# Editing a minibinder against a STAS/SEC14 domain protein

The target was a STAS/SEC14 domain-containing protein from Flavobacteriaceae.

Target sequence: MRSVKNSRFYNEILEEFKYSFGELYVFQGYVISEIYEGETIGWECGEQMVKDVSSFLNTNGGDLIFITNRINSYSVIASDWLKFFKHSYSLKSYFVVSSNSVGTLNSTIEKLFFKKKIRHFNSLDEAILEAKSMLVESFDK

Starting binder sequence: QKKKKFTEKQAENFLDALIVAVLESGNPDAIEDAIAAGRKILKDADDFEELIEKGMEFLKKLENQ

Predicted complex (target, then binder):
Amino acid sequence: MRSVKNSRFYNEILEEFKYSFGELYVFQGYVISEIYEGETIGWECGEQMVKDVSSFLNTNGGDLIFITNRINSYSVIASDWLKFFKHSYSLKSYFVVSSNSVGTLNSTIEKLFFKKKIRHFNSLDEAILEAKSMLVESFDK
Amino acid sequence: QKKKKFTEKQAENFLDALIVAVLESGNPDAIEDAIAAGRKILKDADDFEELIEKGMEFLKKLENQ
């Protein structure tokens, strides 16, 4: 698994946020998170990221694609994800980049009325290219 | 006519959020259970706060497994 820093898209980064638990890379219309090994991510950490992105891009997230590049193993407090929704933040789409459980994950997601909103990729480059494609389609006439 | 105190968009976003939460927790095998639970919650709940409360209850049970 390759970090954004080592990708061909590195020079397209608009802003980088560094936290004790990970790094967040802001692009035009999408953001990529890379969480450090062994972290446990809950709303406290998520709130920091949401506030920084919302302030930098002046958005509630509804026009953004969020990409989590899972280059390390970490845990998420699942119930805290609903706090994101409870505080009226939203996302255009949510992309997961991971080598783990890729086949099972994609099959399960396709069974579920997800309409391209939740996607899984095993390549960061593919996720970024899809995000760019979706953002162009949003502006298409 | 009987109305829910949440919109169709909020219902869709709720179900999406529940699925993302299960994916993020590393429990992809629970996706089908999450869909079933989410649909039942949407059917039973009357307002947005109830959606959140019941969704969190489901996820906390999953986290304790």

All structures and binding effects described here were predicted by computation, and none was measured in a laboratory.

## 1. Phe48Lys

Phe48Lys, in binder helix 3, raised predicted affinity over the starting design, which could not be placed reliably on the target. The lysine lay against target Phe85 and Lys86, hydrogen-bonding to their backbones and to Ser88. Its amine probably supplied a polar anchor that a phenyl ring could not. This mutant became the running best.

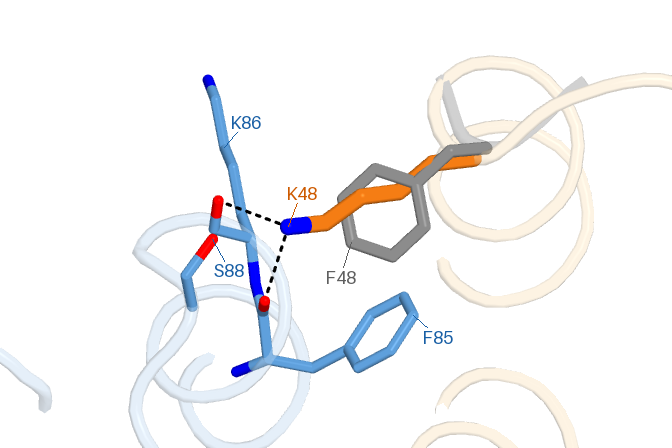
Phe48Lys beside target Phe85, Lys86 and Ser88, with the old side chain gray, the new one orange and target residues blue. These views use one predicted model apiece and draw its polar contacts as dashes; the text follows the consensus of the predictions, so the two can differ.

## 2. Ile52Gln

With Ile52Gln in helix 3, predicted affinity was much lower, and the edit was dropped. Isoleucine had rested on target Phe85 and Lys86, whereas the mutant had no dependable binding mode. A polar amide was presumably a poor cover for that aromatic ring.

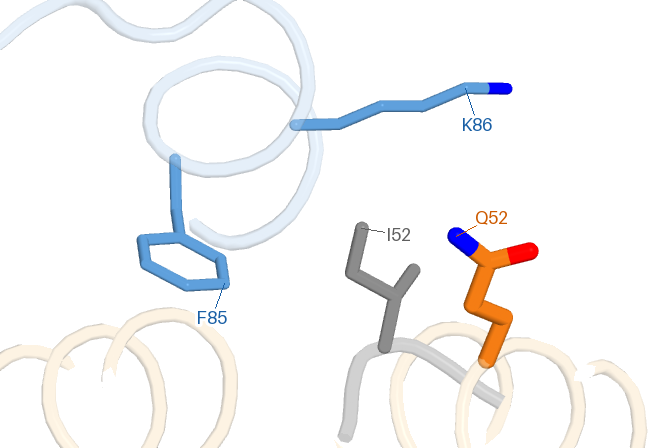
Ile52Gln, overlaid on the earlier design's pose, near target Phe85 and Lys86.

## 3. Asp16Met

Asp16Met, in helix 1, gave higher predicted affinity and was kept. Aspartate had touched target Phe114, Lys117 and Ile118. Methionine retained the latter two and reached Leu91, Ser93 and Tyr94, suggesting that a long, flexible, nonpolar chain suited this strand surface.

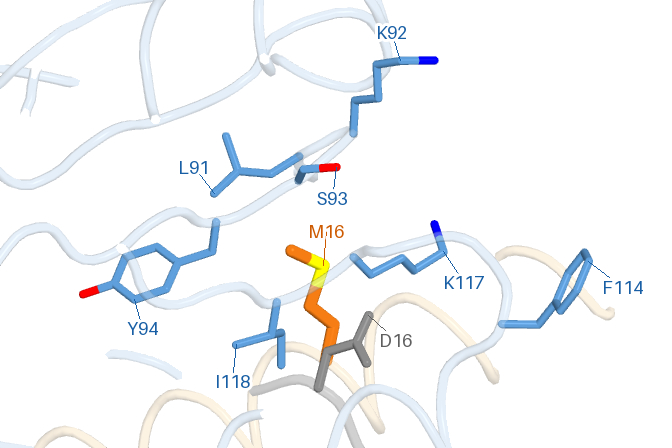
Asp16Met among target Leu91, Ser93, Tyr94, Phe114, Lys117 and Ile118.

## 4. Val20Ala

Val20Ala, in helix 1, left predicted affinity about the same and was not kept. Alanine still met target Trp81 and Tyr94 but lost Ile118. Nearby gains, such as binder Ala21 against target Trp81, may have compensated.

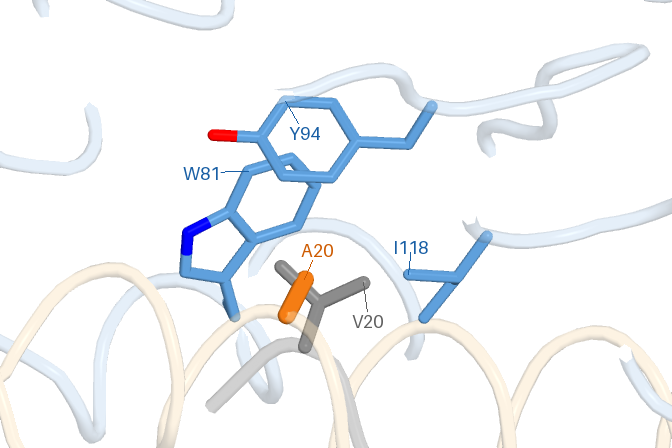
Val20Ala with target Trp81, Tyr94 and Ile118.

## 5. Phe14Leu

Phe14Leu, in helix 1, lowered predicted affinity sharply and was discarded. Phenylalanine had packed against target Leu82 and Phe85, and with leucine the binder's placement became uncertain. Hydrophobicity alone was apparently no substitute for the ring's size and shape.

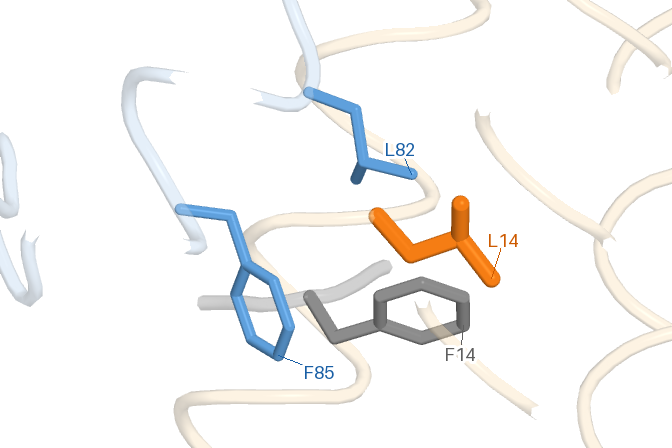
Phe14Leu with target Leu82 and Phe85.

## 6. Glu63Asn

After Glu63Asn, late in helix 3, predicted affinity was essentially unchanged, so the running best stood. Neither side chain held a consistent contact with the target, which probably explained the indifference.

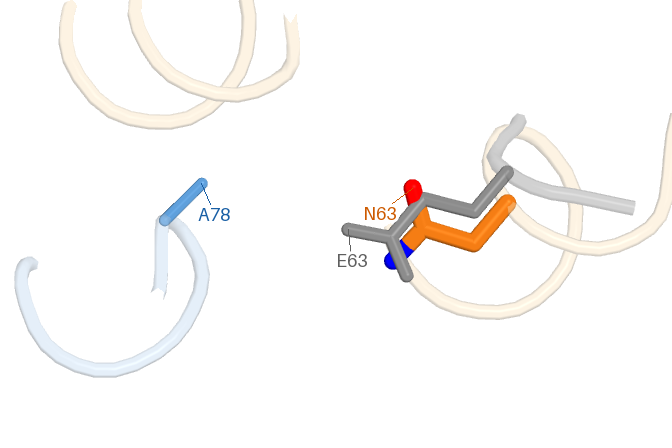
Glu63Asn near target Ala78.

## 7. Ala21Gly

Ala21Gly, in helix 1, made little difference to predicted affinity and was set aside. Alanine had sat against target Ala78, while glycine only grazed Ala78 and Trp81. New contacts from binder Lys60 and Glu63 may have offset the missing methyl group.

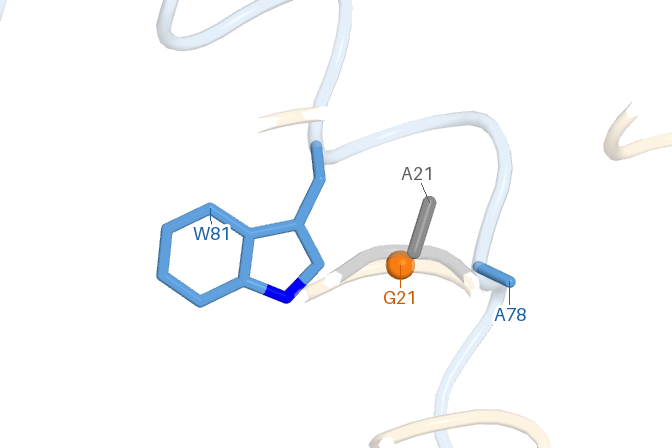
Ala21Gly beside target Ala78 and Trp81.

## 8. Glu24Asp + Pro28Glu

Glu24Asp + Pro28Glu produced higher predicted affinity, and both edits were carried forward. In helix 1, Asp24 preserved glutamate's salt bridge to target Arg70 and hydrogen bond to Tyr94, and added a hydrogen bond to Trp81. Binder loop position 28 only brushed the target before and after. The shorter acid seemed the likelier contributor, but neither edit was tested alone.

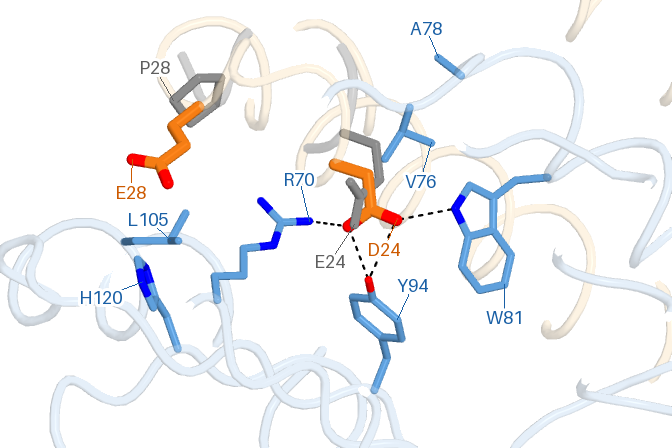
Glu24Asp + Pro28Glu with target Arg70, Trp81, Tyr94, Leu105 and His120.

## 9. Asp24Glu + Met56Lys + Phe58Leu + Lys61Arg

With Asp24Glu + Met56Lys + Phe58Leu + Lys61Arg, predicted affinity was far lower, and all were rejected. Glu24 kept the salt bridge to target Arg70 but lost the Trp81 hydrogen bond. In helix 3, Lys56 retained target Leu82 but not Ser79. Binder positions 58 and 61 made no lasting target contact, though they might have affected the binder's own fold. No single edit could be blamed.

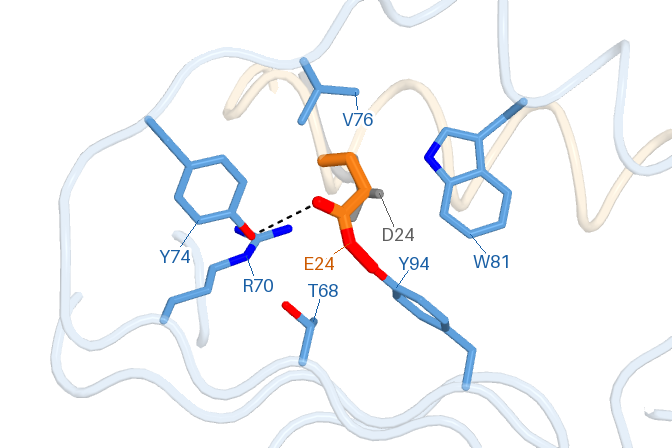
Asp24Glu with target Arg70, Val76, Trp81 and Tyr94.

## 10. Leu23Ile

Leu23Ile, in helix 1, lowered predicted affinity and was not adopted. The side chain moved from target Tyr94 to Leu105 and Ile118, while binder Met16 lost target Leu91. Branching closer to the backbone may have disturbed neighboring packing in this particular design.

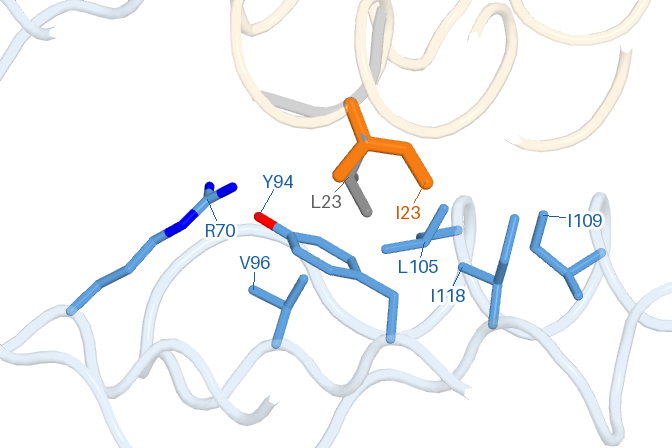
Leu23Ile among target Tyr94, Val96, Leu105 and Ile118.

## 11. Met16Leu + Lys48Tyr

Met16Leu + Lys48Tyr gave much lower predicted affinity, leaving the running best in place. Of methionine's broad target patch, Leu16 reached only Ile118. Tyr48 hydrogen-bonded to the target Phe85 backbone but gave up Lys86 and Ser88. Either loss could have mattered.

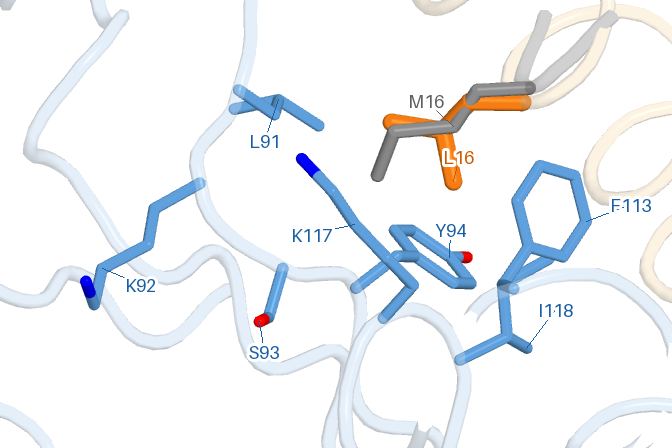
Met16Leu with target Leu91, Ser93, Tyr94, Lys117 and Ile118.

## 12. Leu23Met + Leu51Met

Predicted affinity for Leu23Met + Leu51Met was far lower, and the pair was dropped. Met23 kept target Tyr94 and added Leu105 and Ile118, while Met51, in helix 3, met target Phe85 as leucine had. These contacts did not explain the decline.

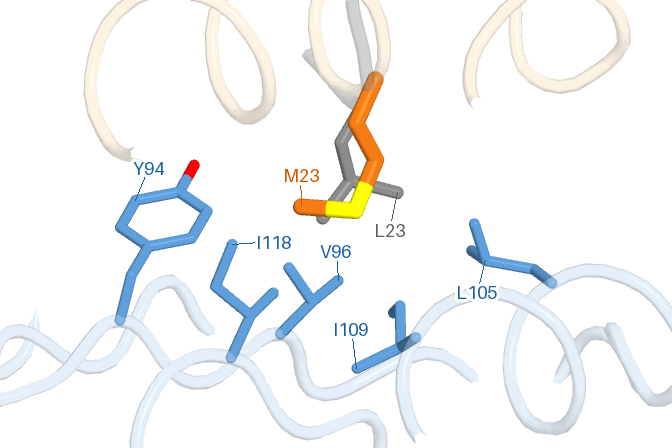
Leu23Met near target Tyr94, Leu105 and Ile118.

## 13. Met16Arg + Leu23Phe

Met16Arg + Leu23Phe greatly lowered predicted affinity and was rejected. Both original residues had touched target Tyr94, and the mutant yielded no trustworthy complex. A charge near target Lys117 or crowding by the new ring were possible causes, but could not be separated.

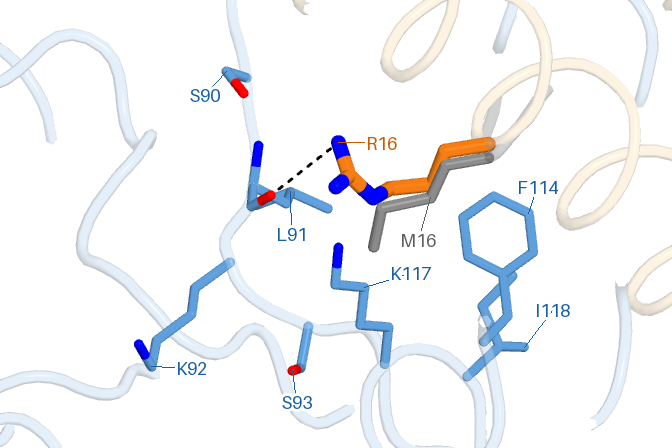
Met16Arg with target Leu91, Ser93, Lys117 and Ile118.

## 14. Phe14Val

Phe14Val came out much lower in predicted affinity and was discarded. Valine scarcely reached target Leu82 and lost Phe85 altogether. Together with Phe14Leu, this suggested that smaller aliphatic residues could not fill the ring's place.

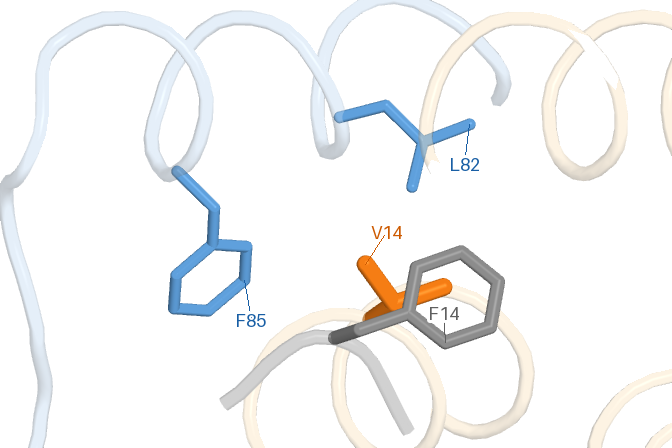
Phe14Val beside target Leu82 and Phe85.

## 15. Ala17Ile

Ala17Ile, in helix 1, raised predicted affinity and joined the running best. Alanine had only skimmed the target, whereas isoleucine packed against its Trp81, Phe84 and Phe85. The added nonpolar bulk probably filled a gap beside these rings. Binder Asn13 also gained a hydrogen bond to the target Tyr89 backbone.

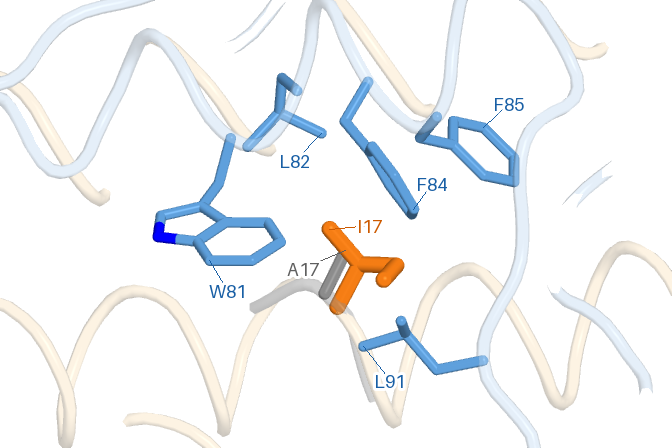
Ala17Ile among target Trp81, Leu82, Phe84 and Phe85.

## 16. Lys60Arg

With Lys60Arg in helix 3, predicted affinity stayed about level, and lysine was retained. Contact with target Ser79 became marginal, so that contact probably contributed little.

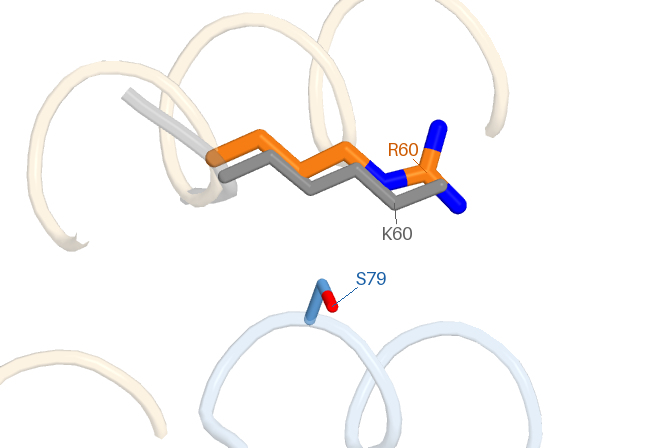
Lys60Arg near target Ser79.

## 17. Asn13Gln + Leu23Ile + Met56Glu + Glu63Gln

Asn13Gln + Leu23Ile + Met56Glu + Glu63Gln had higher predicted affinity and became the running best. In helix 1, the longer Gln13 stayed against target Phe85 and Ser90 but moved its hydrogen bond from the backbone of Tyr89 to that of Leu91. Binder position 23, by then touching target Val96, switched to Leu105.

In helix 3, Glu56 kept target Leu82 and traded Lys83 for Ser79. Gln63 bonded to the target backbone at Val76 and Ala78, instead of Ala78 and Ser79. No edit could be credited alone. Leu23Ile had been unfavorable earlier, so either its context had changed or its companions outweighed it.

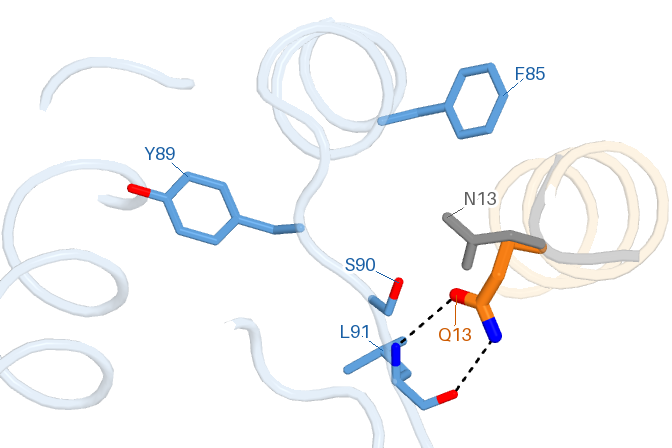
Asn13Gln with target Phe85, Tyr89, Ser90 and Leu91.

## 18. Ile35Met

Ile35Met, in helix 2, left predicted affinity roughly unchanged and was not kept. Methionine maintained contact with target Leu112 and added Phe114, but the extra reach brought no evident benefit.

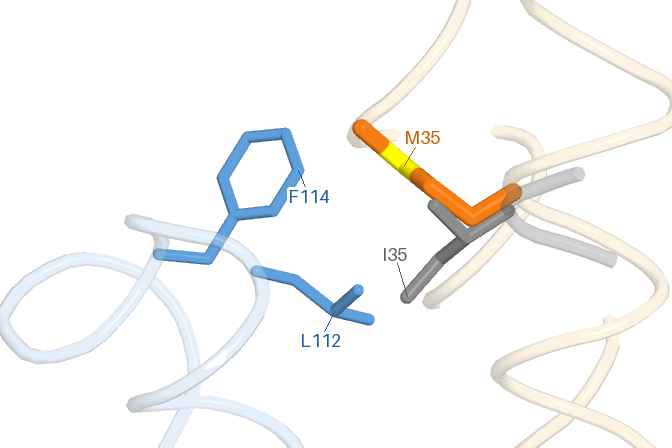
Ile35Met beside target Leu112 and Phe114.

## 19. Gln10Phe + Asp24Leu + Glu56Ala + Leu59Phe

For Gln10Phe + Asp24Leu + Glu56Ala + Leu59Phe, predicted affinity was much lower, and none was adopted. Phe10, in helix 1, settled on target Phe85, which binder Leu51 and Ile52 lost. Leu24 forfeited the salt bridge to target Arg70 and the hydrogen bonds to Trp81 and Tyr94. In helix 3, Ala56 hardly reached target Leu82, while Phe59 kept leucine's partners. Losing the polar network was a plausible cause, though not an isolated one.

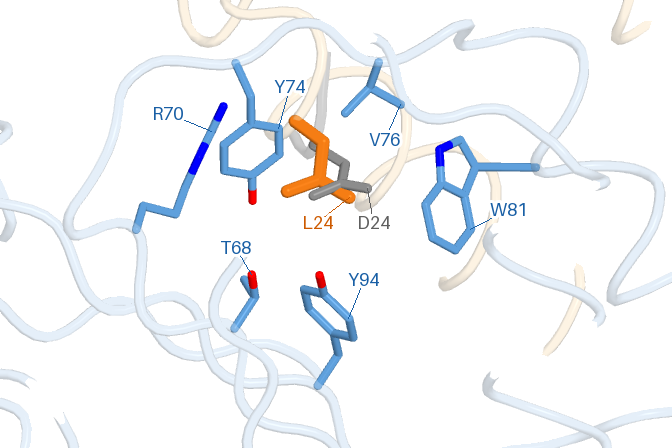
Asp24Leu with target Arg70, Val76, Trp81 and Tyr94.

## What this target wants from a binder

Mutant 17 was the overall best, with a confidently modelled interface and far higher predicted affinity than the start. It carried Asn13Gln + Asp16Met + Ala17Ile + Leu23Ile + Glu24Asp + Pro28Glu + Phe48Lys + Met56Glu + Glu63Gln.

Final binder sequence: QKKKKFTEKQAEQFLMILIVAVIDSGNEDAIEDAIAAGRKILKDADDKEELIEKGEEFLKKLQNQ

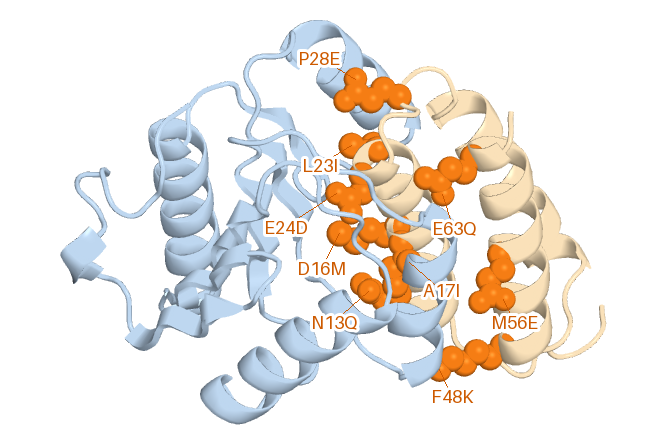
The final complex, with the target pale blue, the binder pale orange and side chains that differ from the start as orange spheres.

The predictions favored nonpolar cover from helices 1 and 3 around target Trp81, Leu82 and Phe85: an aromatic ring at binder position 14 and isoleucines at 17 and 52. They also favored a long, flexible methionine at 16 against the target's strands, and lysine at 48 to hydrogen-bond near the end of the target helix. Aspartate at 24, linking target Arg70, Trp81 and Tyr94, appeared preferable too, although that evidence came only from combined edits.

Binder positions 20, 21, 35, 60 and 63 tolerated the single edits tried. The predictions argued against smaller aliphatic residues at 14 and a polar amide at 52. Less directly, they argued against replacing Met16, Asp24 or Lys48, and against methionine or phenylalanine at 23.